The starting design was a 69-residue minibinder whose two helices lay against the strands and neighbouring loops of a DUF35 domain-containing protein from Actinomycetaceae.

Target sequence: MATPVWVTGDIIAITYPGAPGGNGAHTPEVRIAVETTAGLLTLIFQGRRTIDCVRVGDRIRARIVPLRRRGVLVAYNPEYIVL

Starting sequence: NEQEEKRKRLARLIKLMRGFRKIHRSLKRIVRSGSSSREAVRIARRFLRVVNPIMDGIGEGIMEVIASL

Predicted complex (target, then binder):
């Protein structure tokens, strides 16, 4: 299938799941927007309410299978390293 | 049209974030440097307390626009 690649970029936003809507039986997600030379990348971590040692302003390297949706690269549950 | 306006807004927010990231990086460098005075570190930490929530707010705007695309 598609081969994963490492992409490096700057974390520009992090969204944590909100408590008021969480009791709708939805899986919690942490979403991270990363600015890369290939464009905007959204990392989506399912099954988490938090992610340790990751802040806006950090650089991150993520192992993704490139998938573009509406002009934005998207990756689910990627392996990553905070730089 | 509506999609074009959203992308223009997104581009503006990303540009603004780039500016704040430069400031943030400079302040973090002062805090982490072993050669900065205690007073310089104290001042840099105070500025970070202001810069961090600004960057968080810009980030929230970015994510809102992405979700609306």
């Amino acid at each position: 299938m598609a081969t994963p690649v490492w992409v490096t970029g700057d974390i520009i936003a992090i969204t944590y799941p909100g408590a008021p809507g969480g009791n709708g039986a939805h899986t919690p997600e942490v979403r991270i927007a990363v600015e890369t030379t290939a464009g905007l990348l959204t990392l989506i971590f399912q099954g988490r309410r938090t992610i340790d040692c990751v802040r806006v302003g950090d650089r991150i390297r993520a192992r993704i299978v490139p998938l573009r949706r509406r002009g934005v690269l998207v990756a689910y549950n990627p392996e990553y390293i905070v730089l | 049209n509506e999609q074009e306006e959203k992308r223009k807004r997104l581009a503006r927010l990303i540009k603004l974030m780039r500016g704040f990231r430069k400031i943030h990086r400079s302040l973090k460098r002062i805090v982490r440097s072993g050669s900065s005075s205690r007073e310089a570190v104290r001042i840099a930490r105070r500025f970070l307390r202001v810069v961090n929530p600004i960057m968080d707010g810009i980030g929230e705007g970015i994510m809102e626009v992405i979700a609306s695309l």

All structures and binding effects described here came from computational prediction, not laboratory experiments.

On the binder's first helix, L10 rested on target L40, M17 on target I12 and V56, and R21 on target D10, while R18 formed a salt bridge with target E35. On the second, M55, I62 and I66 met target V56, I12 and L40 respectively, and M63 lay across target A13 and R31 through A33. R7 and the L69 backbone hydrogen-bonded to target R70. Throughout, residues belong to the binder unless marked as the target's.

## Candidate 1: G59V

G59V seemed to diminish predicted affinity sharply. G59, on the second helix, had only grazed target I12 and A13, and with valine there the binder could not be placed reliably. Glycine probably let the helix approach the strand more closely than a branched side chain allowed. The starting design remained the baseline.

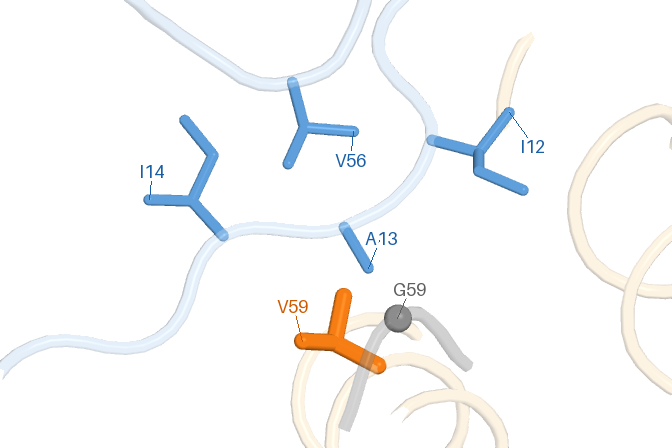
G59V near target I12, A13, I14 and V56, with the old side chain gray, the new one orange and target residues blue. In every panel, a dashed line is a polar contact in that particular model; the text follows the consensus of the predictions, so the two can differ.

## Candidate 2: M17F, R25Q, G59K

Should the binder carry M17F, R25Q and G59K, its affinity was predicted to fall steeply. No dependable binding mode emerged. Lysine may have crowded the same gap as valine, though phenylalanine could also have disturbed the fit of position 17 against target I12 and V56. R25 had no lasting contact to lose.

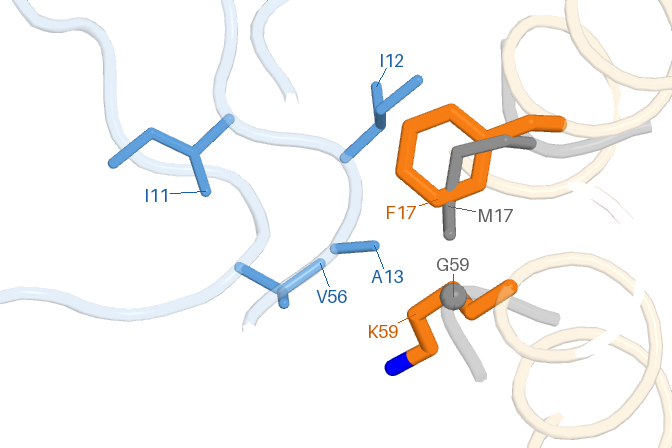
M17F and G59K near target I11, I12, A13 and V56.

## Candidate 3: R18K, I66R, L69V

Once R18K, I66R and L69V were introduced, the modelled binder bound far more loosely, and its placement became uncertain. Arginine put a charge where I66 had met hydrophobic target L40, while the shorter lysine may have reached target E35 less well. Neither effect was isolated.

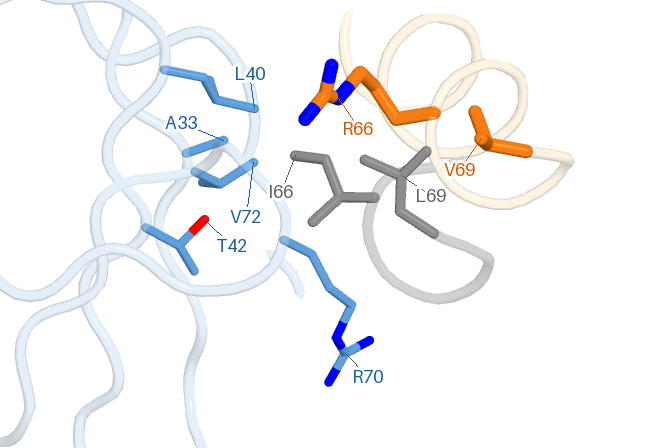
I66R and L69V near target A33, L40 and R70.

## Candidate 4: L10F, I14R, M63Q

L10F, I14R and M63Q appeared to lower computed affinity. F10 stayed on target L40. R14 gained a salt bridge to target E35, but R18 lost its own, so one pairing merely replaced another. Q63 kept target A13 and hydrogen-bonded to target T15, yet left target R31 through A33, suggesting that a polar bond was poor compensation for methionine's broader packing.

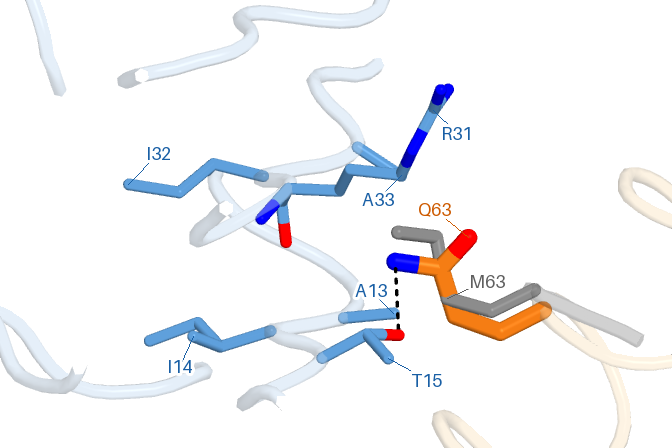
M63Q near target A13, T15, R31 and A33.

## Candidate 5: R7Y, R21H, G59V

With R7Y, R21H and G59V, the binder's affinity was expected to drop greatly, and no trustworthy complex formed. The arginines had contacted target R70 and D10, but G59V alone had already been similarly damaging, so little could be learned about them.

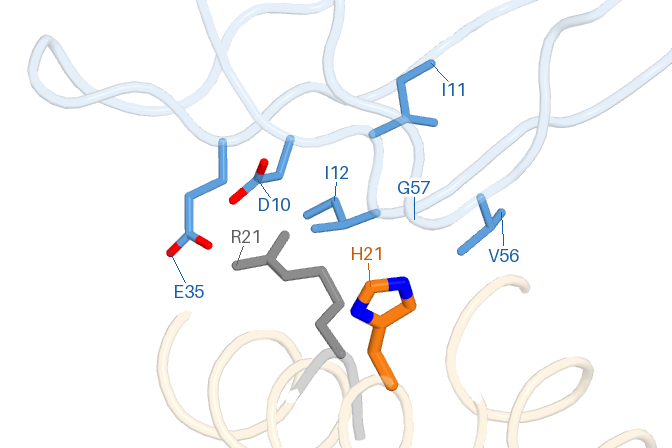
R21H near target D10, I12, E35 and V56.

## Candidate 6: R21H, H24Y, R25E

Once given R21H, H24Y and R25E, the binder was predicted to bind about as before. H21 traded target D10 for V56 and G57 of the target, hydrogen-bonding to the valine's backbone. Y24 and E25 found no regular partner. Elsewhere, R18 gained a salt bridge to target D10 while M17 left target I12. Gains and losses apparently cancelled, and the baseline stood.

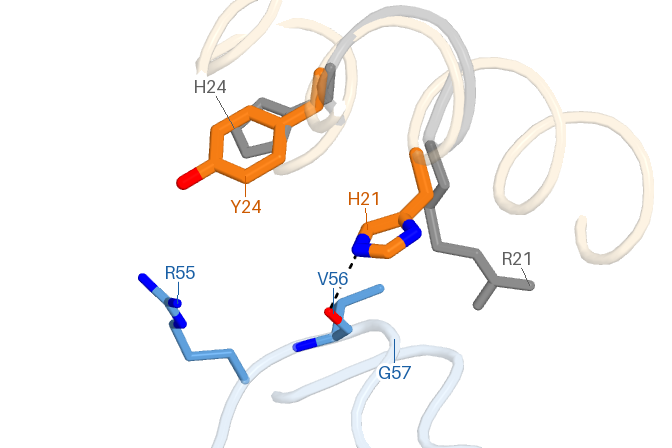
R21H and H24Y near target R55, V56 and G57, with the old binder overlaid on the new pose.

## Candidate 7: L10M

L10M seemed to leave predicted affinity intact. Methionine rested on target L40 just as leucine had, consistent with an exchange between hydrophobic side chains of similar size. The substitution was not kept.

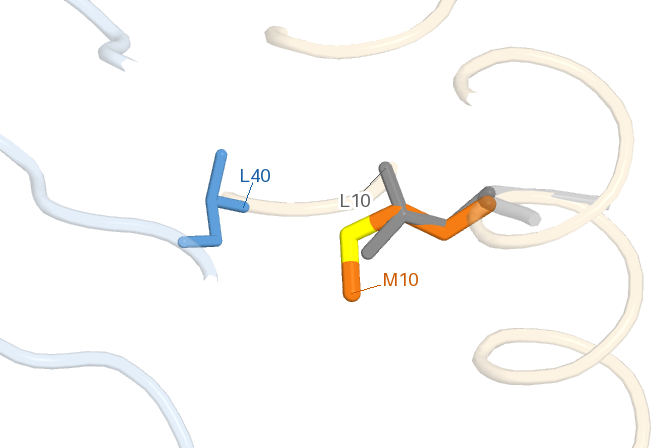
L10M beside target L40.

## Candidate 8: R21F, D56W, L69D

Should the binder carry R21F, D56W and L69D, its computed affinity would fall a long way. Its position could no longer be established. Phenylalanine removed a positive charge beside target D10, and tryptophan added bulk where D56 had only brushed target V56. Either could have hurt, as could the substitution next to target R70.

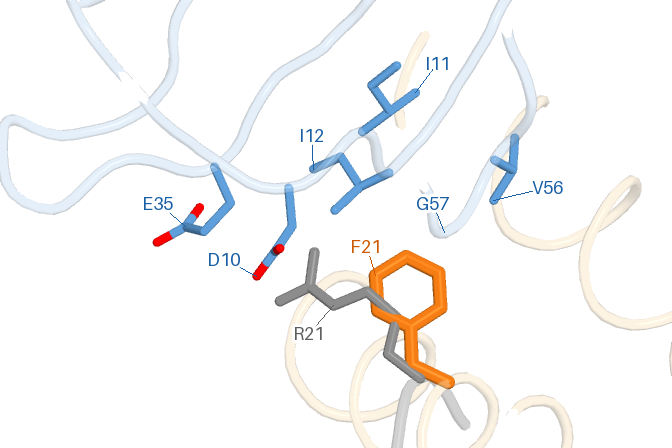
R21F near target D10, I12, E35 and V56.

## Candidate 9: D56V, G59W, I62F

Once D56V, G59W and I62F were in place, predicted binding was much looser, with no convincing arrangement of the two proteins. G59 and I62 had both faced target I12, so two aromatic rings there plausibly held the helix off the strand.

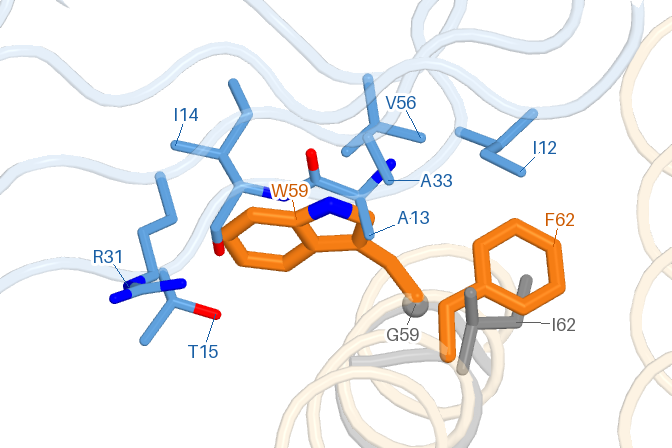
G59W and I62F near target I12, A13 and A33, with the variant overlaid on the earlier design's pose.

## Candidate 10: E4A, I14L, R46K

E4A, I14L and R46K seemed to enhance predicted affinity, and all three entered the baseline. The contacts did not explain why. Positions 4 and 46 had no consistent partner before or after, and L14 skimmed target I12, E35 and L40 as isoleucine had.

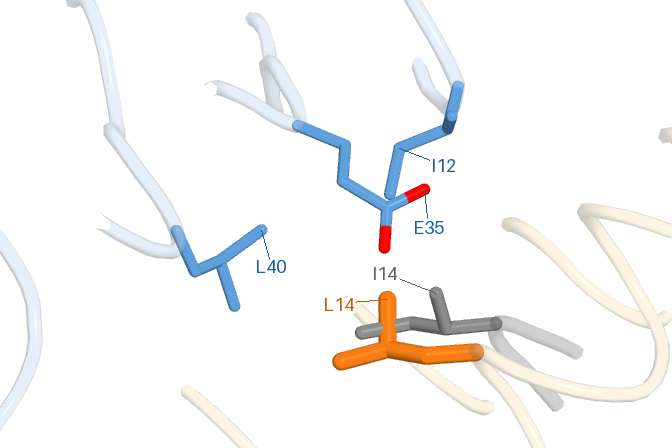
I14L near target I12, E35 and L40.

## Candidate 11: H24Y

With H24Y alone, the binder's affinity was predicted to rise. Histidine had scarcely reached target V56, whereas tyrosine lay against target G57 and D58 and hydrogen-bonded to the latter. Its larger ring and hydroxyl group probably suited this partly polar patch.

The binder also shifted: R21 gained a salt bridge to target E35, while R7 and L10 let go of target R70 and L40. Tyrosine had found no stable contact in candidate 6, so its value apparently depended on the surrounding sequence. H24Y joined the baseline.

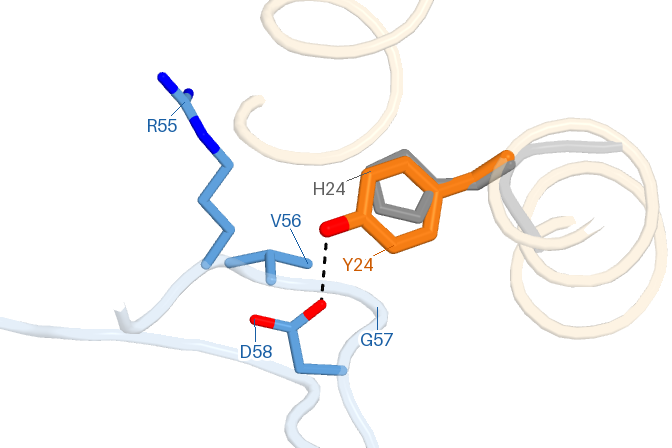
H24Y near target R55, V56, G57 and D58, with the old binder overlaid on the new pose.

## Candidate 12: R18Y, Y24D, I66F

Once R18Y, Y24D and I66F were made, the modelled binder bound far more weakly and lacked a reliable position. Tyrosine could not replace the R18 salt bridge to target E35, and aspartate probably faced repulsion from target D58. The role of F66, near target L40, was unclear.

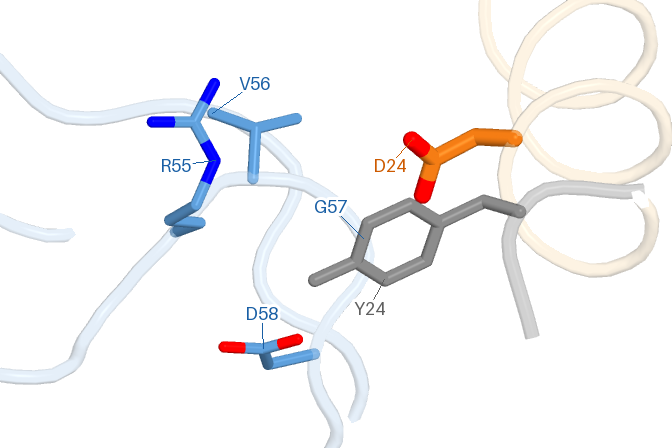
Y24D near target R55, V56, G57 and D58.

## Candidate 13: R18P, Y24F, M63L

R18P, Y24F and M63L appeared to cut predicted affinity severely, leaving the complex ill defined. Proline removed the charge facing target E35 and may have distorted the helix. Phenylalanine lacked a hydroxyl to offer target D58, and branched leucine may have fitted target A13 and A33 less well than methionine.

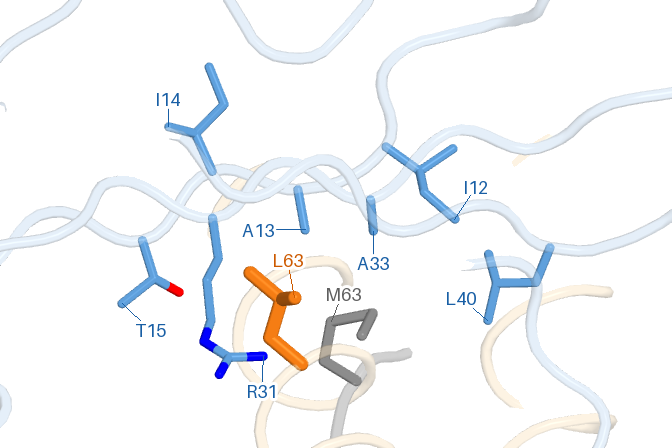
M63L near target A13, T15, R31 and A33.

## Candidate 14: Y24R, R25G, M55T

Should the binder carry Y24R, R25G and M55T, its affinity was expected to plunge. R24 only brushed target V56 and G57, giving up the hydrogen bond to target D58. In the baseline, R25 had come to pair with target D10 and the backbone of target G57, and glycine did neither. The shorter T55 lost target V56, and the binder shifted. These losses around one patch probably added up.

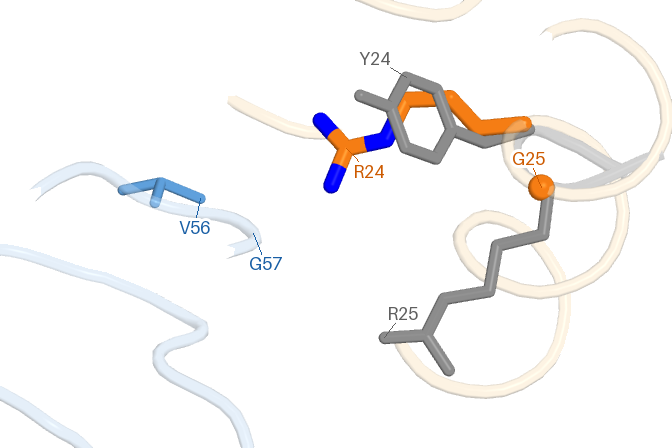
Y24R and R25G near target V56 and G57, with the old binder overlaid on the new pose.

## Candidate 15: K22P, S35E, G61E

Once K22P, S35E and G61E were introduced, the binder was predicted to bind more tightly, and this became the baseline. None of these positions steadily touched the target, before or after. However, I62 gained packing against target I12, and M63 against target T15 and R31, while R21 left target G57. Proline may have reshaped the first helix, or replacing glycine may have steadied the second, but the cause remained unresolved.

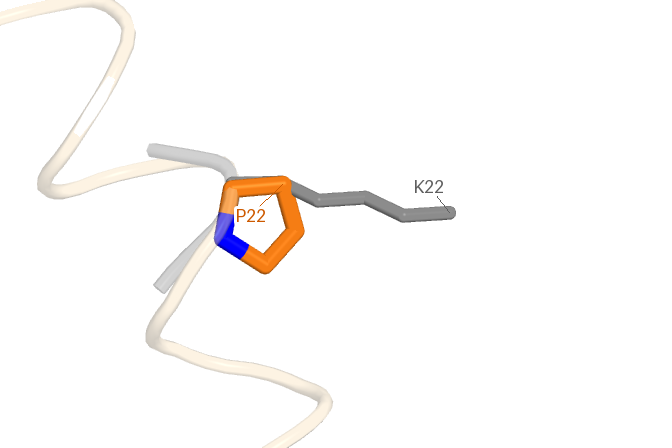
K22P, with no target residue close enough to be drawn.

## Candidate 16: Y24V, M55Y, M63S

Y24V, M55Y and M63S seemed to reduce computed affinity drastically, and no credible placement remained. Valine could not reproduce tyrosine's hydrogen bond to target D58, and serine was probably too small to span target A13, T15, R31 and A33. Y55 may also have crowded target V56.

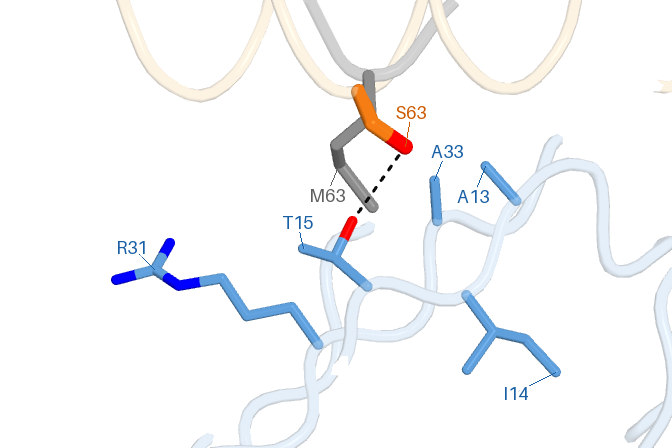
M63S near target A13, T15, R31 and A33.

## Candidate 17: Y24R, N52R, G59S

With Y24R, N52R and G59S, predicted affinity fell far below the baseline. R24 hydrogen-bonded to the backbone of target V56 but gave up target G57 and D58. R52 lost asparagine's contact with target R55, perhaps through charge repulsion. S59 touched target A13 and bonded to the backbone of target I12, yet R25 lost target D10 and G57, and M55 lost target V56. The new hydrogen bonds evidently did not compensate.

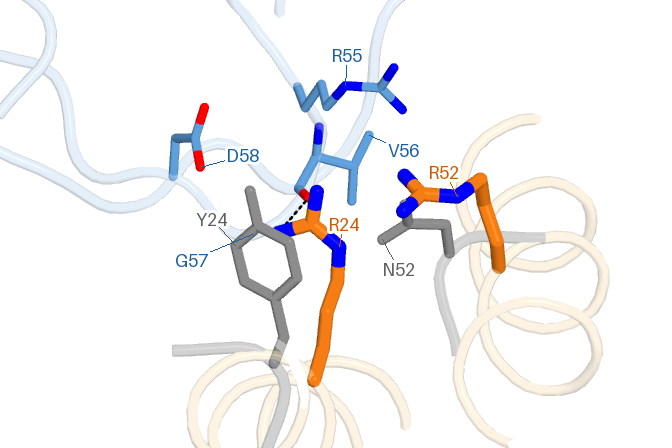
Y24R and N52R near target R55, V56, G57 and D58.

## What the predictions favored

The best design was candidate 15, carrying E4A, I14L, K22P, H24Y, S35E, R46K and G61E. It was predicted to bind far better than the start, through a confidently modelled interface.

Final sequence: NEQAEKRKRLARLLKLMRGFRPIYRSLKRIVRSGESSREAVRIARKFLRVVNPIMDGIGEEIMEVIASL

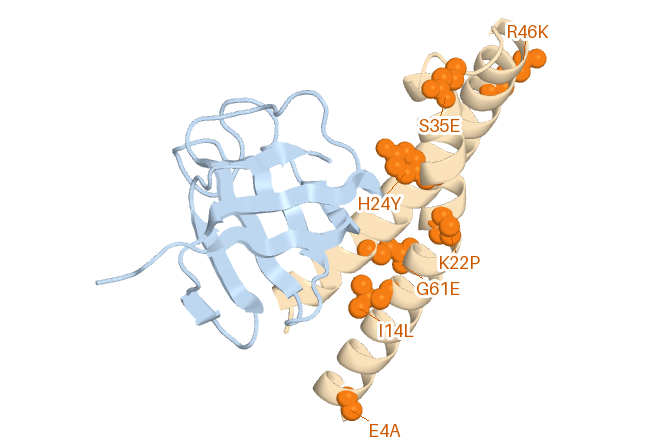
The whole final complex, with the target pale blue, the binder pale orange and side chains that differ from the start as orange spheres.

The predictions favored a hydrophobic centre: L14, M17 and I62 on target I12, M17 and M55 on target V56, I66 on target L40, and a long, flexible M63 across target A13, T15, R31 and A33. Around it they favored complementary charges, with R18, R21 and R25 facing target D10 and E35, K28 facing target D58, and D56 facing target R55. Single substitutions gave the clearest support to tyrosine at position 24, against target G57 and D58, and to glycine over valine at position 59.

Every candidate that replaced G59, or removed Y24 once it was established, fared far worse. More tentatively, since these substitutions came in groups, the predictions argued against polar residues at positions 55, 63 and 66, and against losing the positive charge at position 18.